Q: The target is a PAC2 family protein: MPVSGELYERVANAPAVPPGLPLVILLTGFTDAGSAVSGLIEHLRDVSDPQPVAVYDNDVLLDYRARRPVFVFEQDHLTEYRPARLELSIAHDALGQQFLVLSGYEPDFAWNAFAQTVLDFAEEFAVSGVTWVHSIAMPVPHTRPISTTVSGNRKEITASMSVWRPRTQVPGTAGHLLEYRFAERGDRVVGFVLLVPHYLAETENPEAVIAAADRIMGSTGIVLGLDDLREGREEFLAKVNEQVEGNDELRQMVHTLENRYDAYMAGRDPEDADRFDEGGFDERDLPSADELAAELERYLATRPPGDDDKRSRS

The starting minibinder is: MTKKEQAIENFEELMKIFLDYADEQLDKAINSGDSEYAIKNKYLSDLYSINIMVAQLKDQLREIEKQ

Co-folded model of the target and the binder:
């Protein structure tokens, strides 16, 4: 049990942590479309042998009524307690290279104090760079590669993306706070947002897990074994394609998504290094995010009656 | 139609598809008795996605202006 306001306990007999390892941040508890992050945490447990270095105190950081632990009820007794676990661990990749992982539910409380502990760990271990990923549901087809948005201060990575030229508001997560704090201190940091097909966002999607792993490998140089995920991906896509082929409405939606995705990508050139003055684009002619959000809220409020009675609202 | 008009029409179609999804998921959460916290988080995650879609539209229109 932590003492005197400590947020974590160091693990007795934890492995030594060499300086200069990359840090991978895998936090859940907000959006996790396709189980991209939670699926990667599970995969690393299977293939990277993560060993805890520090374990965060759930009693300080979590609202248990928002984050209920799981118990297994078996016949007439409880057989298993599955509390949340937020931990810093050291793992190894398929080539034996070591890396640090911070994984688990993002805190419900004490975000600034939590963020400071992670910055302190990165300084203590002389972390070489920080990578984090998360995922959102988007109207994109499963028949095209998963796209990402990229943020942070690693210009060799962020220069290939320009989705942040317009200002936009995003709901903050602990991962966003960590990226902001690392960048503010001048640490090398990059964040990835995976754009996962909305109609697959509520299922475990091996394609999303592989996409998360690919971004981590590309930003850190670690080599993750993906064979089980690729096998699962083939089975998953076969099932999705069978469902699409058997449902005219779903097939038509996927074709629409494909056409729009292809039209969007045809108008972009991610290798265009000759980007001109951002001031040469007049954003006054574009609706603001607030104007679009207001119109979308109005659309939802005026949905026609005649849907299922339980869902009818005016 | 112009490239600009086509981009806006594409955005409107994608937004209709996404909003139908978002409404269905919100109704599932309400009908399953999810906590107010969980329902609010679902709404906020949808706004996140909408903001990314808007950012993509703005980026697309910027690229069209360059051509």
């Amino acid at each position: 049990m932590p003492v005197s306001g400590e947020l974590y306990e160091r693990v007795a007999n934890a492995p030594a942590v060499p300086p200069g390892l990359p840090l991978v941040i895998l936090l859940t508890g907000f959006t996790d479309a396709g189980s991209a992050v939670s699926g990667l945490i599970e995969h690393l447990r299977d293939v990277s042998d993560p060993q805890p270095v520090a374990v965060y105190d759930n009693d300080v950081l979590l609202d248990y009524r928002a984050r209920r632990p799981v118990f297994v009820f078996e016949q007439d007794h409880l057989t298993e307690y599955r509390p949340a676990r937020l931990e810093l661990s050291i793992a190894h990749d398929a080539l034996g290279q070591q890396f640090l992982v911070l994984s688990g539910y993002e805190p419900d409380f004490a975000w600034n104090a939590f963020a400071q502990t992670v910055l302190d760990f990165a300084e203590e271990f002389a972390v070489s760079g920080v990578t984090w990923v998360h995922s959102i549901a988007m109207p994109v087809p499963h028949t095209r590669p998963i796209s990402t948005t990229v943020s942070g201060n690693r210009k060799e990575i962020t220069a290939s993306m320009s989705v942040w030229r317009p200002r936009t508001q995003v709901p903050g997560t602990a991962g966003h706070l960590l990226e902001y704090r690392f960048a503010e201190r001048g640490d090398r940091v990059v964040g990835f947002v995976l754009l996962v097909p909305h109609y697959l966002a509520e299922t475990e999607n091996p394609e999303a897990v592989i996409a998360a792993a690919d971004r981590i490998m590309g930003s850190t140089g670690i080599v993750l074994g993906l064979d089980d995920l690729r096998e699962g991906r083939e089975e998953f896509l076969a099932k999705v394609n069978e469902q699409v082929e058997g449902n005219d409405e779903l097939r038509q939606m996927v074709h629409t998504l494909e056409n729009r995705y292809d039209a969007y990508m045809a108008g972009r050139d991610p290798e265009d290094a000759d980007r001109f003055d951002e001031g040469g684009f007049d954003e006054r002619d574009l609706p603001s995010a607030d104007e679009l959000a207001a119109e979308l809220e109005r659309y939802l409020a005026t949905r026609p009656p005649g849907d299922d009675d339980k869902r009818s609202r005016s | 139609m112009t490239k600009k008009e086509q981009a806006i029409e594409n955005f409107e179609e994608l937004m209709k598809i996404f909003l139908d999804y978002a409404d269905e998921q919100l109704d599932k959460a309400i009908n399953s008795g999810d906590s107010e916290y969980a329902i609010k988080n679902k709404y906020l995650s949808d706004l996140y996605s909408i903001n990314i879609m808007v950012a993509q539209l703005k980026d697309q229109l910027r690229e069209i202006e360059k051509q």

A: The structures and binding effects discussed here, however plausible, are predicted rather than measured.

Q: What does K58→D do in the binder's second helix?

A: Its predicted effect is positive, and this design becomes the baseline. The lysine only grazes the target's A289, and the aspartate has no lasting contact. The binder shifts, and its K66 no longer sits near the target's like-charged R165. Less repulsion may explain the gain.

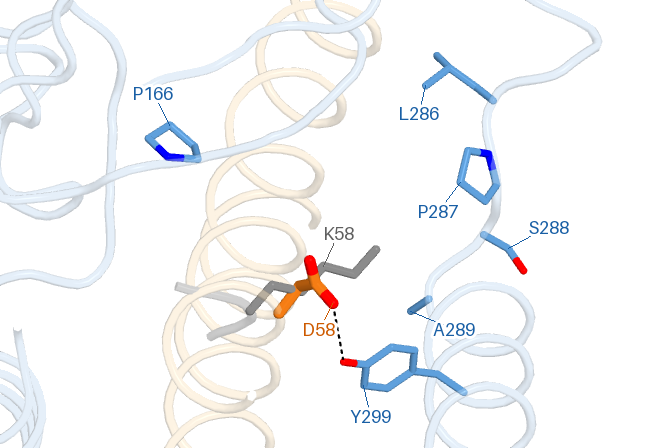
K58→D near target residues P166, L286 and A289, with the old side chain gray, the new one orange and the target's residues blue. In every panel, a dashed line is a polar contact in that particular model; the description keeps to bonds found in a majority of the models.

Q: What about N10→Q in the first helix with S49→M in the second?

A: The pair is predicted to bind far worse and is dropped. In the baseline, N10 hydrogen-bonds to the target's R260, and S49 to the backbone of its A137. Longer side chains might disrupt either bond, but this design cannot be placed reliably on the target, so its contacts are unknown.

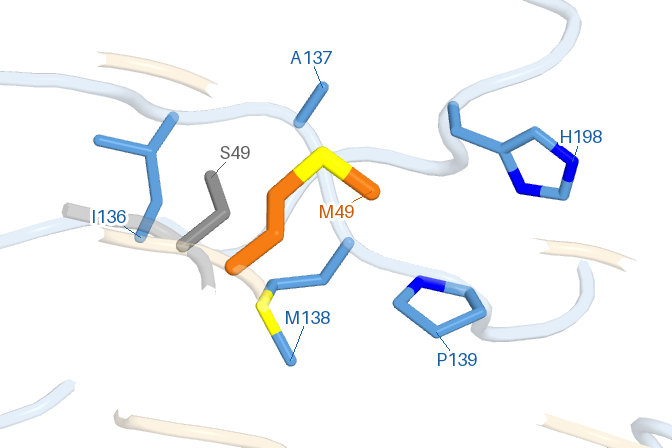
S49→M with target residues I136, A137, M138, P139 and H198.

Q: And E5→M in the first helix with Y37→F in the second?

A: Predicted binding is about the same, so the baseline stays. Position 5 has no regular target partner either way. Y37 rests against the target's A66, and phenylalanine against both A66 and R67, suggesting that the ring can serve without its hydroxyl. Elsewhere, binder D23 and D27 gain salt bridges to target R311, without a net benefit.

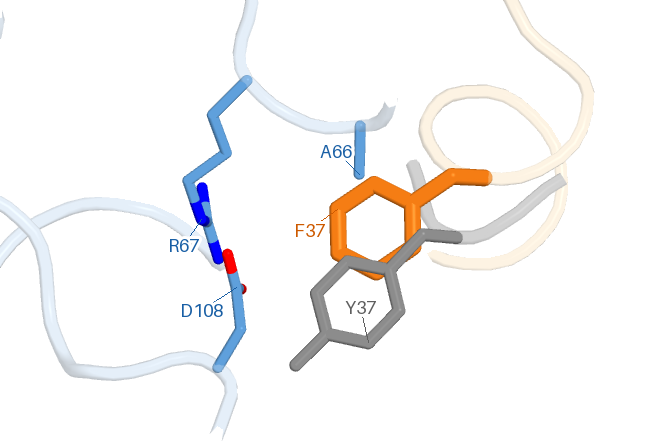
Y37→F beside target residues A66, R67 and D108.

Q: How does F11→H in the first helix fare?

A: The predicted effect is strongly negative, so F11 stays. Phenylalanine lies against the target's L296, whereas histidine holds no contact and the binder moves. The more polar ring probably suits this hydrophobic spot poorly.

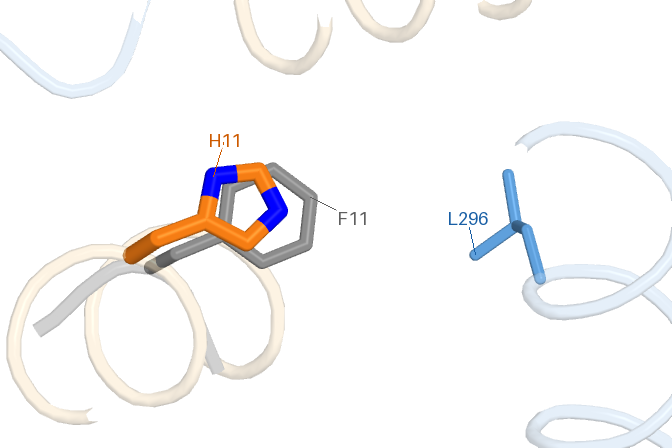
F11→H with the target's L296.

Q: What happens with Y43→A and L61→A, both in the second helix?

A: This design is predicted to bind much worse and is set aside. Neither position consistently touches the target before or after, so direct contacts don't explain it. The binder does shift, and removing two large side chains may disturb its own packing.

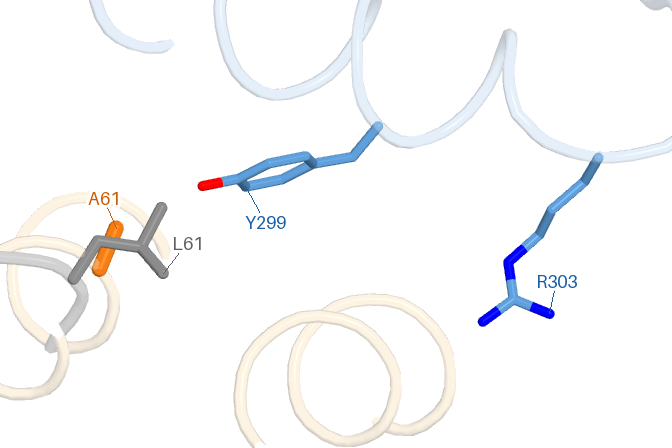
L61→A with target residues Y299 and R303.

Q: What about E13→R in the first helix with Y43→W in the second?

A: Together they have a large negative predicted effect, and neither is kept. E13 lies against the target's T256 and forms a salt bridge with its R260. Arginine merely brushes T256, and the binder repositions. Replacing a complementary charge with a like one is a plausible cause, though W43, which also lacks a stable contact, could contribute.

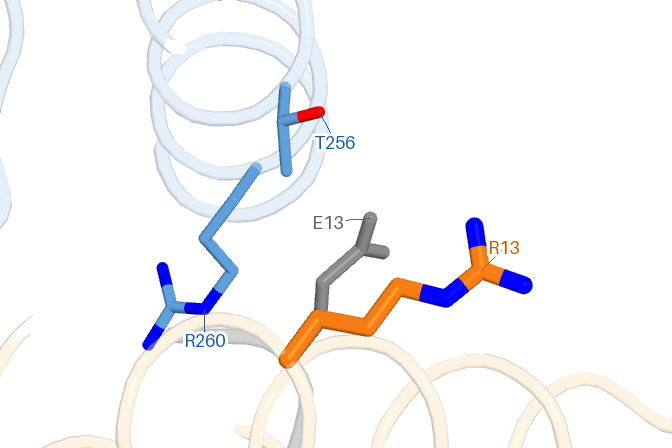
E13→R near target residues T256 and R260.

Q: What does A55→G do in the second helix?

A: The predicted effect is neutral, leaving the baseline as it is. Alanine sits against the target's P166 and T168, while glycine only skims that stretch. As the binder shifts, contacts are traded: its Y48 gains target T31, for example, and its Q25 loses target E202. The methyl group appears dispensable.

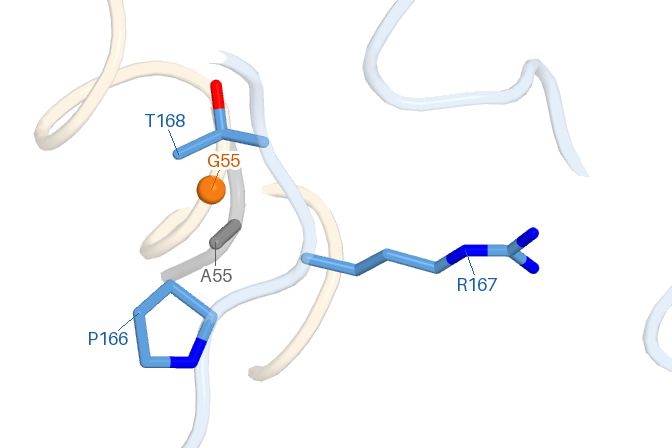
A55→G beside target residues P166, R167 and T168.

Q: And L19→K in the first helix with L61→V in the second?

A: Predicted binding is far worse, so both leucines stay. Neither position has a persistent target contact in either design, leaving the cause unclear. The binder moves, separating its I17 from target L257 and its Q56 from target W164. Valine's weaker preference for helices might play a part.

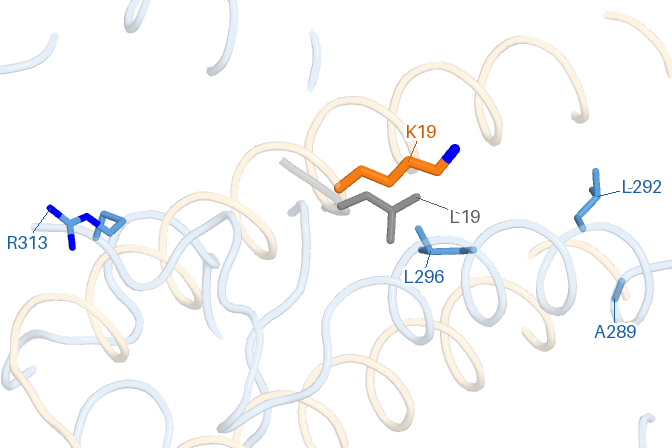
L19→K with target residues A289, L292, L296 and R313.

Q: How about F18→L in the first helix with L44→Q in the second?

A: The predicted effect is negative, and the baseline holds. F18 covers the target's A137, P139 and H198, but leucine reaches only P139. L44 touches the target's F30 and P171, but glutamine keeps only F30. The binder also shifts. Reduced hydrophobic packing is the likely cost, though the two changes cannot be separated.

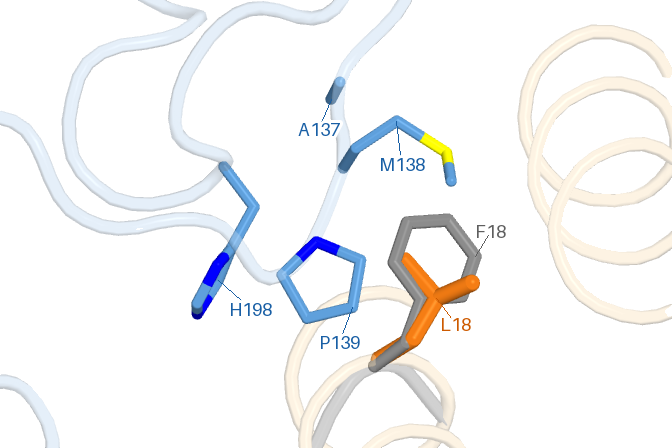
F18→L near target residues A137, M138, P139 and H198.

Q: What comes of L61→R and K66→A, toward the end of the second helix?

A: They are predicted to make the design bind far worse and are discarded. Unlike leucine, R61 reaches the target's F281 and L286, while A66 loses lysine's faint touch on target D272. The binder settles differently and gains contacts at the start of its first helix. These added contacts don't account for the decline.

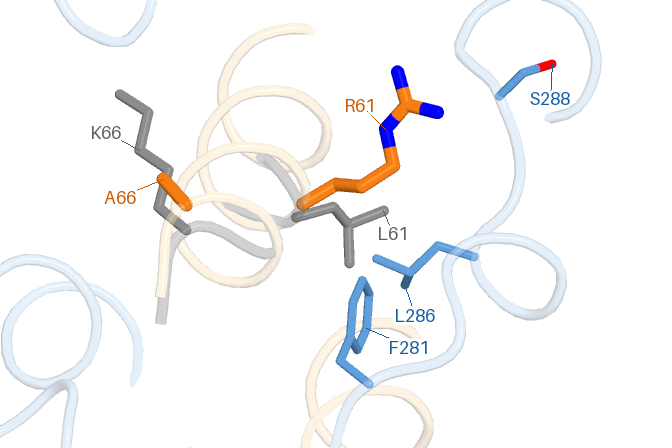
L61→R and K66→A, with the old binder laid onto the new pose, near target residues F281, L286 and S288.

Q: What about A55→G with its neighbor Q56→F?

A: This design is predicted to bind better, and both changes enter the baseline. Q56 touches the target's W164 and Y264. Phenylalanine keeps those and adds M138, T149, P166 and L195, a largely hydrophobic pocket suited to an aromatic ring. G55 only brushes the nearby target loop, while binder D59 and E63 gain salt bridges to target R165. Since A55→G alone is neutral, F56 probably drives the gain, though glycine may help accommodate it.

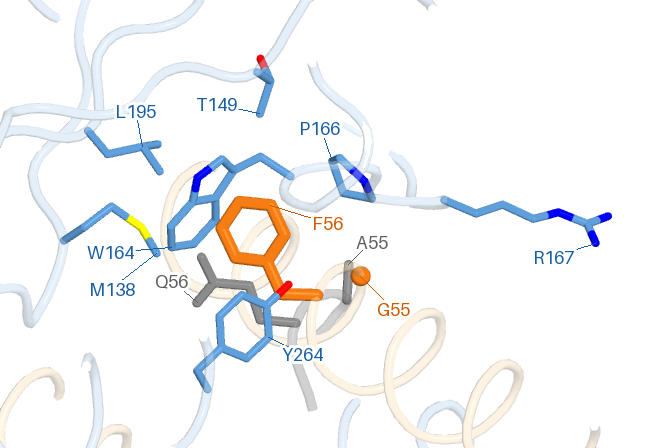
Q56→F and A55→G among target residues M138, T149, W164, P166, L195 and Y264.

Q: And L14→Y in the first helix with I64→M in the second?

A: The pair has a negative predicted effect and is not kept. Tyrosine retains leucine's contacts with the target's P139 and R260 and adds L257. Position 64 has no settled target partner either way. The contacts offer no clear explanation, although the bulkier, more polar tyrosine may fit less comfortably.

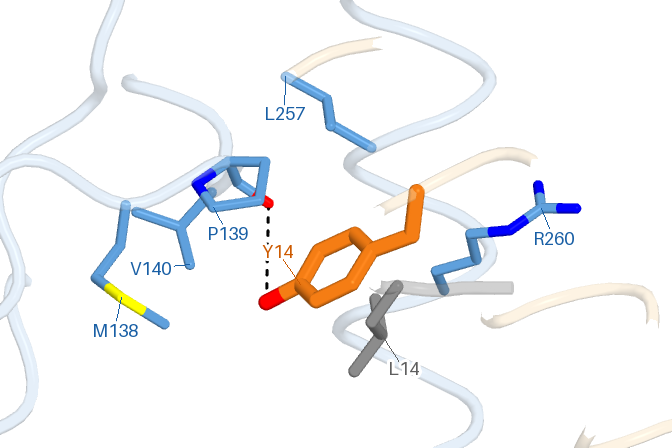
L14→Y near target residues P139, L257 and R260.

Q: What does N51→L do in the second helix?

A: Predicted binding is essentially unchanged, and N51 stays. Leucine gives up the hydrogen bond to the backbone of target Q169 but still lies against that residue, and its own backbone still bonds to target T168. Binder G55 gains a backbone hydrogen bond with target R167, which may compensate.

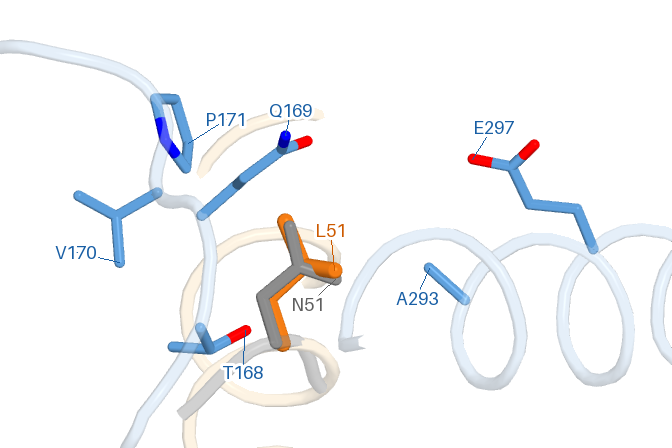
N51→L beside target residues T168, Q169, V170 and P171.

Q: How do Y48→M and I50→Y fare in that helix?

A: The design is predicted to bind worse, so neither is adopted. Y48 nestles among the target's I136, V170 and P171 and hydrogen-bonds to its H134 and H176. Methionine preserves much of the packing but loses those bonds. At position 50, tyrosine trades isoleucine's contacts with target L296 and L300 for L292. Either loss could be responsible.

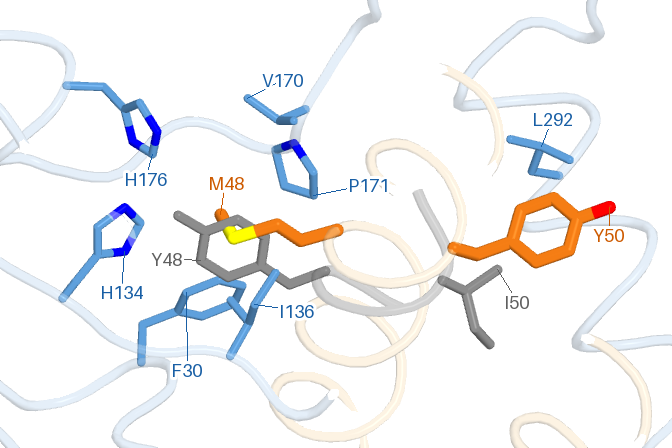
Y48→M and I50→Y with target residues including H134, I136, V170, H176 and L292.

Q: And I52→Y, also in the second helix?

A: Its predicted effect is roughly neutral, so I52 remains. Isoleucine touches the target's I136, M138, P166 and V170. Tyrosine loses M138 but adds T168, V193, L195 and a hydrogen bond to T149. There seems to be room for a ring, though the cost of burying its hydroxyl may offset the new contacts.

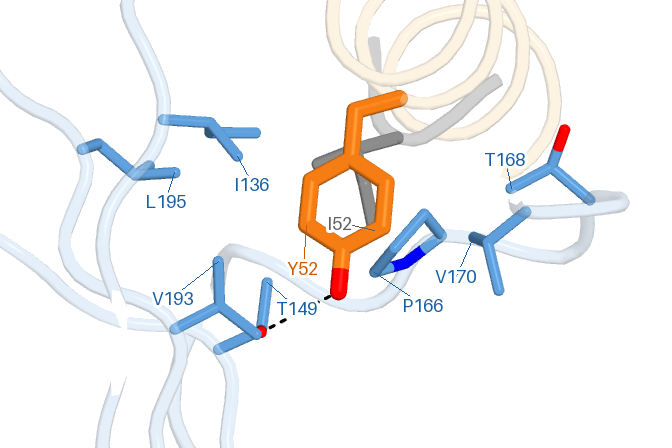
I52→Y among target residues I136, T149, P166, V170, V193 and L195.

Q: Which design is best overall?

A: The one carrying K58→D, A55→G and Q56→F, which has a confidently modelled interface and is predicted to bind far better than the start. Its sequence is: MTKKEQAIENFEELMKIFLDYADEQLDKAINSGDSEYAIKNKYLSDLYSINIMVGFLDDQLREIEKQ

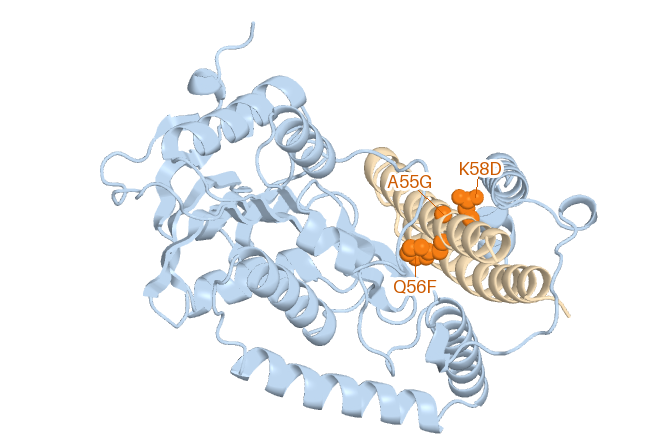
The whole final complex, with the target pale blue, the binder pale orange and the side chains that differ from the start as orange spheres.

Q: What does this target want from a binder?

A: The predictions favor a hydrophobic interface bordered by complementary charges. On the binder's second helix, that means phenylalanine at 56, alongside G55, for the pocket around target W164, and aspartate over lysine at 58. Acidic residues at 59 and 63 pair with target R165. The modelled contacts also support tyrosine at 48 for target H134 and H176, a small hydrogen-bonding residue at 49, and nonpolar side chains at 44 and 50.

On the first helix, the predictions favor phenylalanine over histidine at 11, hydrophobic L14 and F18 around target P139, and N10 and E13 facing target R260. Binder positions 37, 51, 52 and 55 tolerate the alternatives tried.

The predictions argue against a positive charge at 13, a smaller side chain at 18, and replacing L19, Y43 or L61 merely because they seem to contribute little direct contact. Those cautions come from paired changes, so each position's share is uncertain.